# Fitting a nanobody to a STAS domain

How does a binder grip a surface that mixes oily side chains, acidic groups and the exposed backbone of a strand? That is the problem posed by this site on a STAS domain-containing protein from Hamadaea. The structures and the changes in binding described here are all computed, and none is confirmed by measurement.

Target sequence: MLTVEISGDAAVTRVALAGELDLDSKALLAQAVLEAPAKVVELDLAALTYCDSAGIGALVTAQREARDDGRALYLVNVGGMVQTILQVSGVLTELTRRA

Starting nanobody: QVQLVESGGGLVQPGGSLRLSCAASGSNISRSSNGWYRQAPGKQRELVAHISRAGITRYADSVKGRFTISRDNAKNTVYLQMNSLKPEDTAVYYCNERPLDDSGGVIRFNQGSDSWGQGTQVTVSS

The predicted pose of the binder on its target:
């Protein structure tokens, strides 16, 4: 199960993910990013406890689509098993790149 | 108990236009995020258009410049104007509504907090 909170200011939207990012929950992430108003979107993974291949795909897609829409999107507070999975999958450096 | 009813689908020739409507009851769409999705046989459901609670619109690349999402708060209805229709637009179109909880200065989403309509068929064929 995934819960999402959106906060921030006019310059940066913070999208905090809590719980599990997978095939069943990835649509919630996509909708949260669509709802985010700022040109910079930080995805905060501090409370993310699970991310599988569908979740990785959702993160990559979210960053690509934000870029195509003229926005920057990157991950912050990546740790634990989620960091390991993103690193082994070869996407951690790009997903955490600011700008 | 939110209910969403789509209408306006049908058969149209390539190049034609349709306007889909999504009438909501049990909710106030001015406090919601709304979207139109579509699903063709054998394919995954995909986003077509989204309108944020604040009114910011975003579109799939395949429909940009041809489709327009809007809403009429007085009628509690979300619309999708579809122009320059192509055979590739053939699908069942679904509306989606997610009420947003903005108490405490943050907007909160939970998995499963949204509602879906039953869908309306759009067929683009000569």
């Amino acid at each position: 199960m995934l819960t999402v909170e959106i906060s921030g200011d006019a310059a940066v939207t913070r999208v905090a993910l809590a719980g599990e990012l997978d095939l069943d929950s990835k649509a919630l992430l996509a909708q949260a990013v669509l709802e985010a108003p700022a040109k910079v979107v930080e995805l905060d993974l501090a409370a993310l406890t699970y991310c599988d291949s569908a979740g990785i795909g959702a993160l990559v897609t979210a960053q690509r689509e934000a870029r195509d829409d003229g926005r920057a999107l990157y991950l912050v507070n990546v740790g634990g098993m989620v960091q390991t999975i993103l690193q082994v999958s070869g996407v951690l450096t790009e997903l955490t790149r600011r700008a | 108990q939110v209910q969403l009813v789509e209408s306006g689908g049908g058969l149209v020739q390539p190049g034609g236009s349709l306007r889909l409507s999504c009438a909501a009851s049990g909710s106030n769409i001015s406090r919601s995020s709304n979207g139109w999705y579509r699903q063709a046989p054998g394919k995954q459901r995909e986003l077509v258009a989204h309108i944020s609670r604040a009114g910011i619109t975003r579109y799939a690349d395949s429909v940009k410049g041809r489709f327009t999402i809007s809403r009429d708060n007085a009628k509690n209805t979300v619309y999708l104007q579809m122009n320059s229709l192509k055979p590739e637009d053939t699908a069942v179109y679904y509306c989606n509504e997610r009420p947003l909880d903005d108490s405490g200065g943050v907007i909160r989403f939970n998995q499963g907090s949204d509602s879906w309509g039953q869908g309306t068929q759009v067929t683009v064929s000569s």

Numbering runs sequentially along each chain, not by an antibody scheme. A script picks the changes, always in the binder, and each step builds on the best design so far, the incumbent.

## The strand edge and the helix face

Is p.Ser33Asp + p.Ile107Gln worth making? Ser33 in CDR1 grazes target Glu35, and Ile107 in CDR3 pairs its backbone with target Ile6. Probably not: predicted binding falls sharply. No reliable pose emerges, perhaps because Asp33 brings acid close to acid.

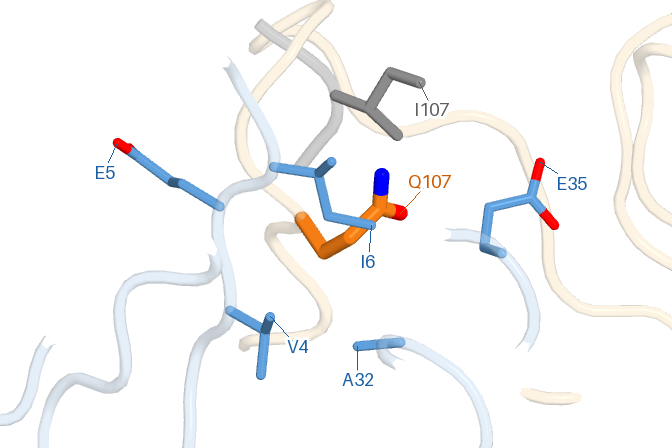
p.Ile107Gln laid onto the incumbent's pose near target Glu5 and Ile6, with the old side chain gray, the new one orange and the target blue. Dashes in these pictures mark polar contacts in a single prediction; the discussion ignores those that don't recur across predictions.

What should p.Ile107Leu + p.Gln111Val do to binding? Ile107 pairs with target Ile6, while Gln111 in CDR3 rests on target Met1 and Ser25 and hydrogen-bonds to the backbone of Leu2 and Asp24. Probably weaken it, the prediction says. Leu107 keeps the pairing, but Val111 retains only Ser25, and binder Asn96 releases target Gln31. Lost hydrogen bonds may explain the decline.

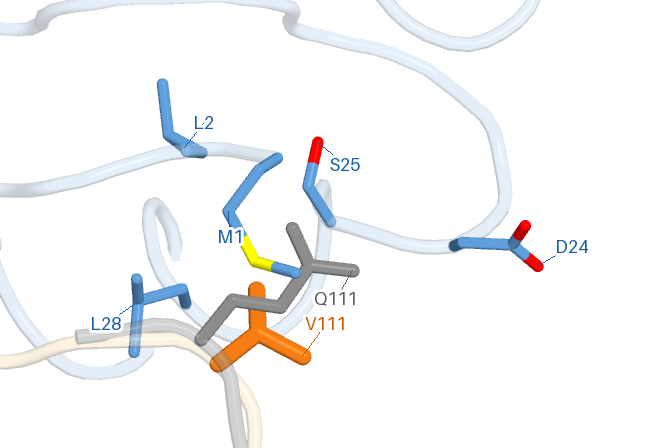
p.Gln111Val with target Met1, Leu2, Asp24 and Ser25.

Is binding better or worse after p.Ser33Arg + p.Arg58Glu? Ser33 skims target Glu35, while Arg58 in CDR2 holds target Leu34 and forms a salt bridge with Asp69, though near the like-charged Arg71. Much worse, as modelled. The complex has no dependable pose, and turning a salt bridge into repulsion is a plausible cause.

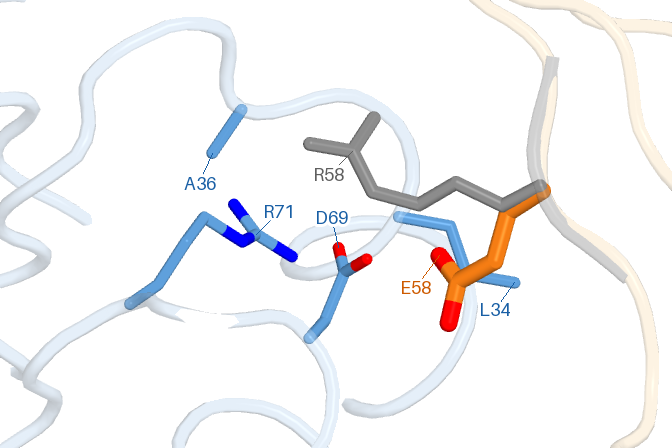
p.Arg58Glu laid onto the incumbent's pose beside target Leu34, Asp69 and Arg71.

Is the p.Ile56Val + p.Arg98Pro variant worse than the incumbent? Ile56 in CDR2 leans on target Pro37, and Arg98 in CDR3 hydrogen-bonds to target Gln31. Yes, it is predicted to be far worse. Its placement is uncertain; proline cannot donate that bond and may distort the loop.

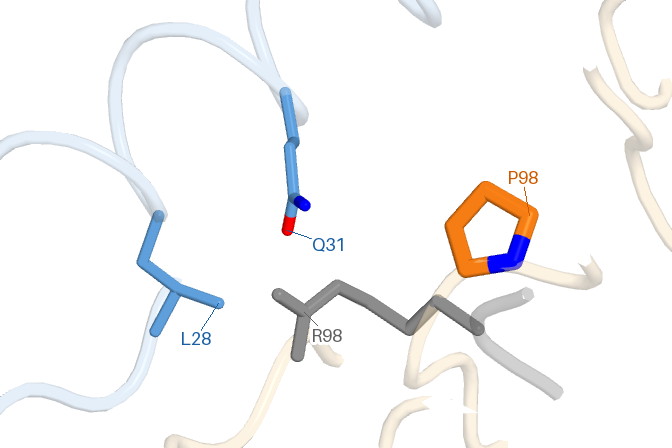
p.Arg98Pro with target Leu28 and Gln31.

## CDR1 and the length of CDR3

Would p.Ser33Gly + p.Ser113Thr be preferred over the incumbent? Ser33 only brushes target Glu35, and Ser113 in CDR3 has no lasting target contact. Yes, it is predicted to bind better, and both changes carry forward. The new residues touch no more than the old, and binder Gln111 loses its backbone pairing with target Leu2, so the contacts leave the gain unexplained.

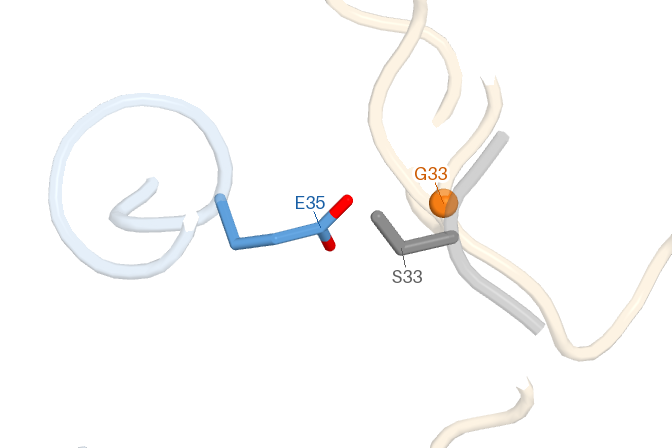
p.Ser33Gly beside target Glu35.

Is p.Ile107Ser + p.Arg108Ser favourable? Ile107 pairs with and packs against target Ile6, while Arg108 lies on target Thr3 and Glu5 and forms a salt bridge with the latter. No, it is computed to be highly unfavourable. No convincing pose results, probably because serines supply neither the bulk nor the charge used along this strand.

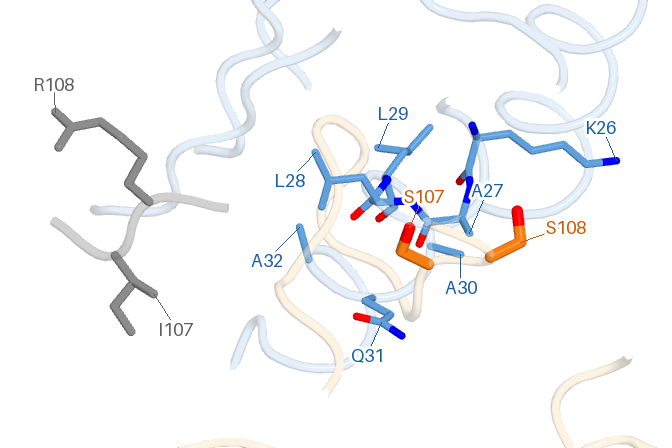
p.Ile107Ser + p.Arg108Ser laid onto the incumbent's pose, with target Lys26 through Ala32.

Is there anything to gain from p.Asn110Ser + p.Gln111Glu? Asn110 hydrogen-bonds to target Thr3, and Gln111 contacts target Met1, Leu2, Asp24 and Ser25. Not for binding; little difference is expected, and the incumbent stays. Ser110 makes only glancing contact, while Glu111 keeps Ser25 and a bond to the Leu2 backbone. This stretch seems tolerant.

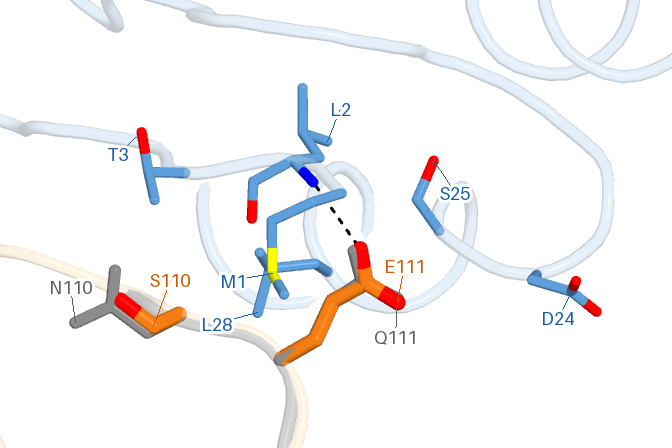
p.Asn110Ser + p.Gln111Glu with target Leu2, Thr3 and Ser25.

What would you expect from p.Ile107Leu + p.Asp114Glu? Ile107 lies paired against target Ile6, and Asp114 in CDR3 just reaches target Gln31. Much weaker binding is predicted. Leu107 keeps the pairing without the packing, and Glu114 remains marginal. Binder Asn96 again loses its bond to Gln31, possibly disturbed by the longer acid.

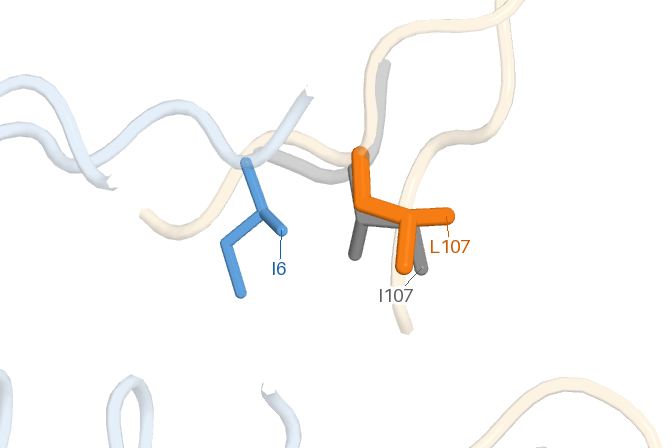
p.Ile107Leu beside target Ile6.

Does p.Asn96Gln + p.Leu100Ile help or hurt? In CDR3, Asn96 hydrogen-bonds to target Gln31 and Leu100 rests against target Glu35. It hurts predicted binding badly. Ile100 keeps its contact but Gln96 loses the bond, suggesting that the amide's reach matters.

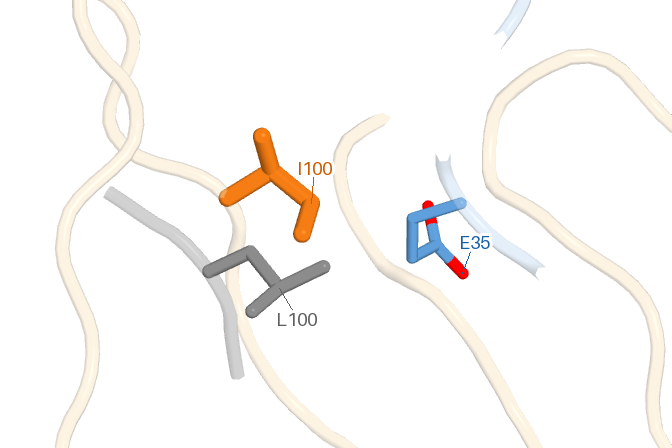
p.Leu100Ile beside target Glu35.

Does p.Gly33Asp + p.Asn96Arg fall below the incumbent? Gly33 sits at the fringe of target Glu35, and Asn96 bonds to target Gln31. Yes, far below in predicted binding. As with the earlier charged residues at binder position 33, no trustworthy pose appears, though Arg96 may also be too long to fit.

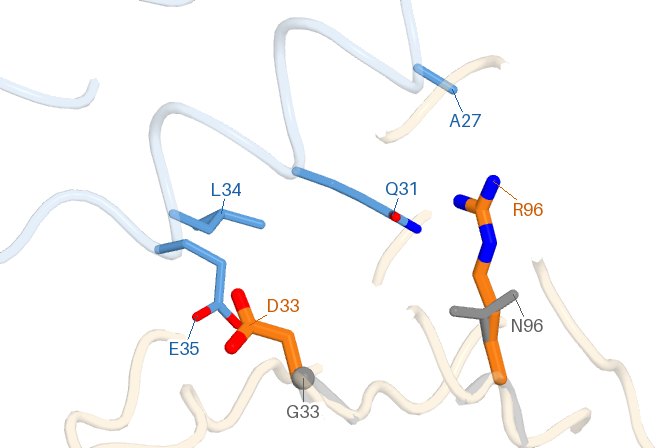
p.Gly33Asp + p.Asn96Arg laid onto the incumbent's pose near target Gln31 and Glu35.

## Around target Glu35

Would p.Arg53Tyr + p.Leu100Val + p.Val106Ile engage the target better? Arg53 in CDR2 bonds to target Glu35 through its backbone, Leu100 touches that same residue, and Val106 in CDR3 rests on target Glu5. No, predicted binding is comparable, so the incumbent stands. Tyr53 and Ile106 preserve their contacts, while Val100 loses its own. Small gains at target Leu2 and Thr3 may compensate.

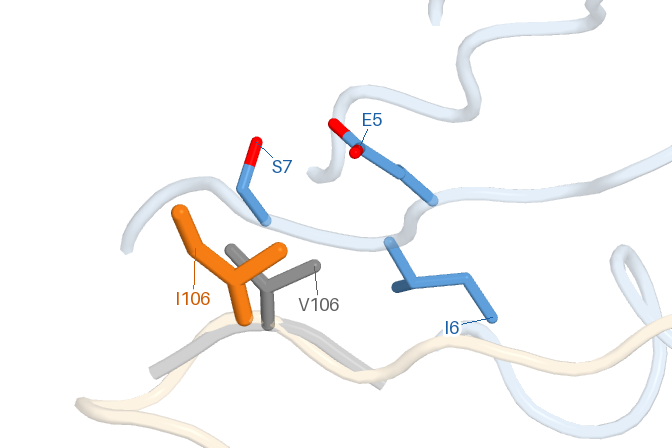
p.Val106Ile with target Glu5, Ile6 and Ser7.

Does binding benefit from p.Ser52Ala + p.Arg53Tyr + p.Ile107Leu? Ser52 in CDR2 packs against target Glu35, Arg53 offers it a backbone bond, and Ile107 pairs with target Ile6. Yes, the prediction is favourable, and this becomes the incumbent. Those contacts persist, and binder Gln111 regains its pairing with target Leu2. Tyr53 and Leu107 have appeared without a gain, which hints at Ala52, but no variant isolates it.

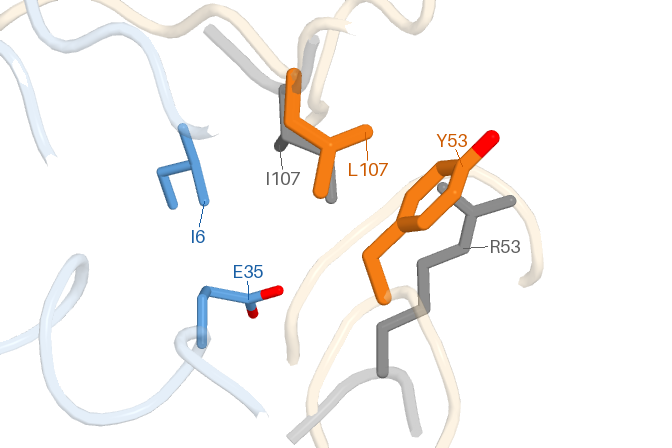
p.Arg53Tyr + p.Ile107Leu with target Glu35 and Ile6.

Is p.Ala52Pro + p.Leu100Phe worthwhile? Both old residues nestle against target Glu35. Probably not; a large loss of binding is predicted. Both replacements still touch Glu35, but binder Tyr37 loses target Gln31 and binder Ile56 loses target Pro37. Rigidity or bulk may shift the binder on the helix.

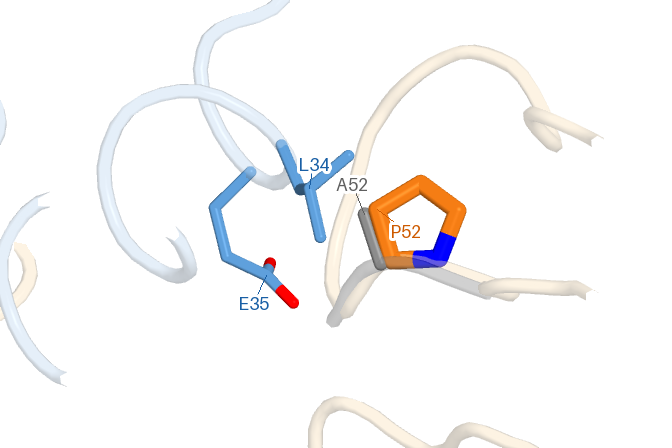
p.Ala52Pro with target Leu34 and Glu35.

## Where CDR2 and CDR3 meet the target

How should p.Asp102Tyr + p.Asn110Pro affect binding? Asp102 in CDR3 makes no persistent target contact, and Asn110 bonds to target Thr3. It is predicted to strengthen it, and both changes are kept. Neither new residue holds the target, and binder Tyr37 and Gln111 lose hydrogen bonds. However, binder Arg98 and Phe109 now pack against target Gln31, and Leu107 against target Ile6, so the loop may be seated better.

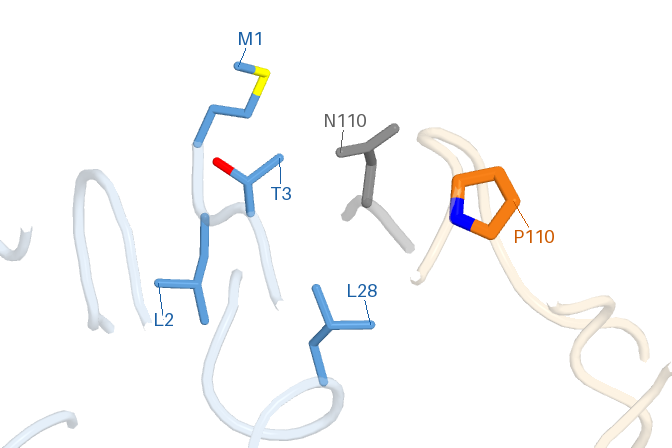
p.Asn110Pro with target Leu2, Thr3 and Leu28.

Does the binder do better or worse with p.Arg58Tyr + p.Arg98Leu? Arg58 bonds to the target backbone at Leu34 and Ala36 and bridges to Asp69, while Arg98 lies on target Leu28 and bonds to Gln31. Far worse, by prediction. Tyr58 keeps the backbone bonds and Leu98 the packing, which points to the missing salt bridge and Gln31 bond.

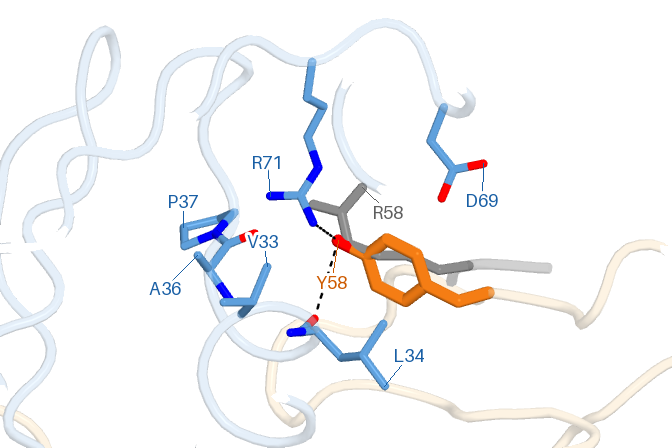
p.Arg58Tyr with target Leu34, Ala36, Asp69 and Arg71.

Is p.Tyr53Phe + p.Gly105Asp + p.Asp114Ala weaker than the incumbent? Tyr53 bonds through its backbone to target Glu35, Gly105 in CDR3 skirts target Ile6 and Ser7, and Asp114 now hydrogen-bonds to target Gln31. Yes, much weaker as computed. Phe53 and Asp105 keep the old contacts, but binder Ala114 and Asn96 both let go of Gln31, a likely contributor.

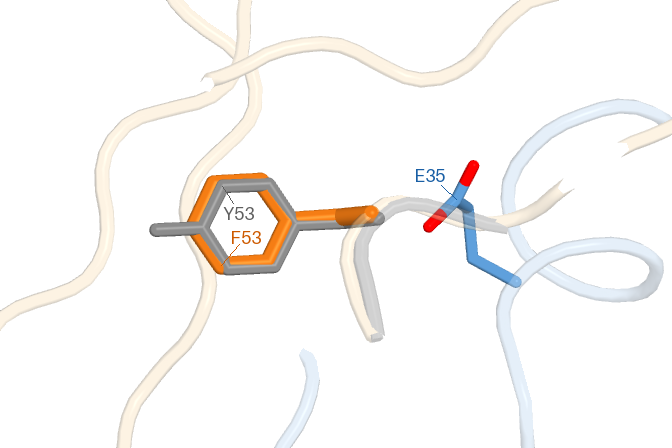
p.Tyr53Phe beside target Glu35.

Is p.Val106Thr + p.Phe109Tyr preferable? Val106 rests on target Glu5, while Phe109 pairs its backbone with target Val4 and packs among Val4, Ile6, Leu28, Gln31 and Ala32. No, the incumbent is predicted to bind far better. Tyr109 gains a bond to target Glu35, but Thr106 leaves Glu5, and binder Arg98, Leu100 and Leu107 lose packing. Hydroxyls may suit these snug positions poorly.

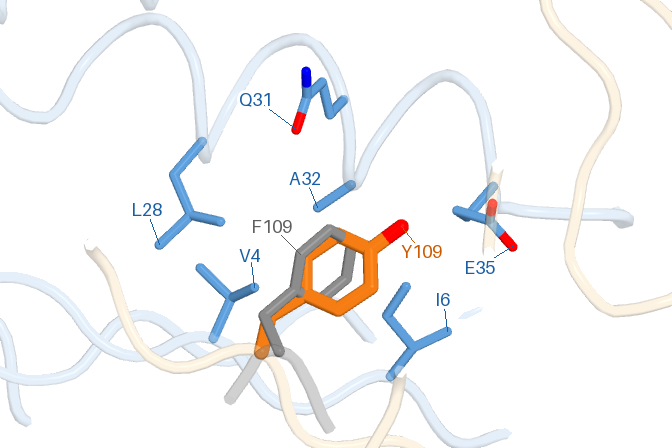
p.Phe109Tyr among target Val4, Ile6, Leu28, Ala32 and Glu35.

Would p.Tyr53Leu + p.Gly105Ser be favourable? Tyr53 has its backbone bond to target Glu35, and Gly105 lightly touches target Ile6 and Ser7. No, the prediction is strongly unfavourable. Those contacts survive, but binder Asp114 loses target Gln31. The loop may need glycine's flexibility, although both replacements of Gly105 come with a change at Tyr53.

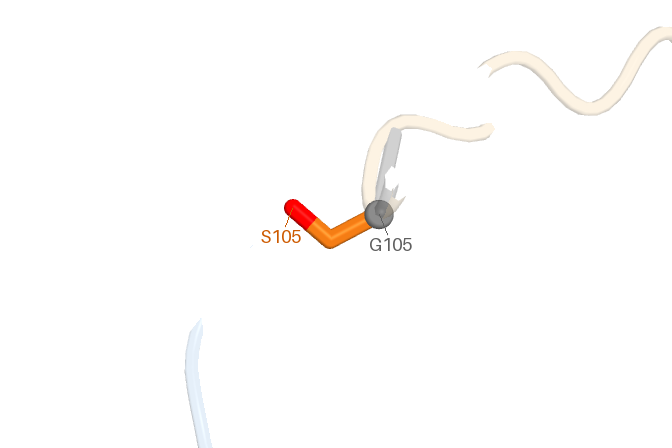
Close-up of p.Gly105Ser, with no target residue near enough to be drawn.

Is p.Leu100His + p.Arg108Tyr worth adopting? Leu100 lies against target Glu35, and Arg108 forms a salt bridge with target Glu5. Probably not; predicted binding drops steeply. His100 adds a bond to Glu35, but Tyr108 only packs on Glu5. Binder Lys64 also loses its bridge to target Asp69, and Asp114 its bond to target Gln31, losses that seem to outweigh the gains.

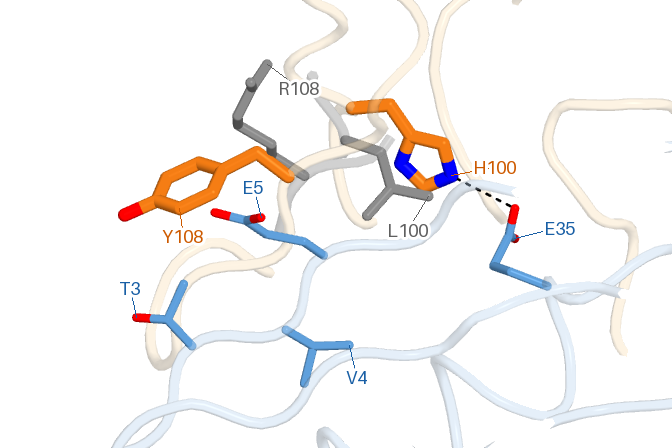
p.Leu100His + p.Arg108Tyr with target Glu35 and Glu5.

## What the target asks of a binder

The best design carries p.Ser33Gly + p.Ser52Ala + p.Arg53Tyr + p.Asp102Tyr + p.Ile107Leu + p.Asn110Pro + p.Ser113Thr. It is predicted to bind far better than the start, with a confidently modelled interface.

Final nanobody: QVQLVESGGGLVQPGGSLRLSCAASGSNISRSGNGWYRQAPGKQRELVAHIAYAGITRYADSVKGRFTISRDNAKNTVYLQMNSLKPEDTAVYYCNERPLDYSGGVLRFPQGTDSWGQGTQVTVSS

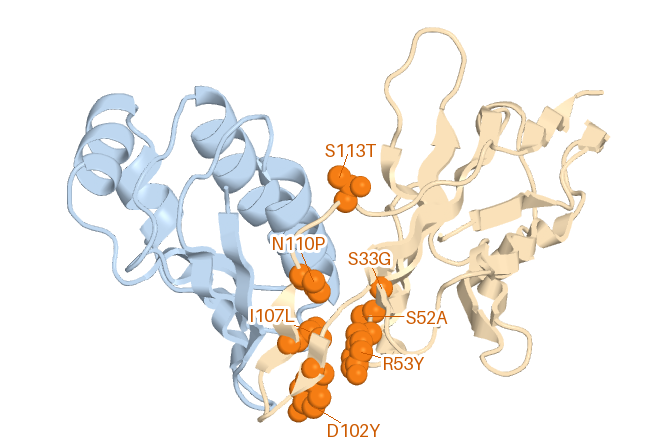
The whole final complex, with the target pale blue, the binder pale orange and side chains that differ from the start as orange spheres.

Along the target's strand, the predictions favour backbone pairing from binder positions 107 and 109, with an aliphatic residue at 107 and phenylalanine at 109 reaching toward the helix. They favour binder arginines at 108 and 58 to meet target Glu5 and Asp69. Target Gln31 appears to want polar partners of the right length: binder Asn96, Arg98 and Asp114. Around target Leu34, Glu35 and Pro37, binder Leu47, His50, Ala52, Ile56 and Leu100 supply a close fit, and position 53 adds a backbone bond.

The predictions also favour glycine at binder positions 33 and 105 and tolerate proline at 110. They disfavour variants with a charge at 33, proline at 52 or 98, lost salt bridges, or new bonds to target Glu35 that come at the cost of other contacts. Because every step combines changes, these single-position preferences remain inferences.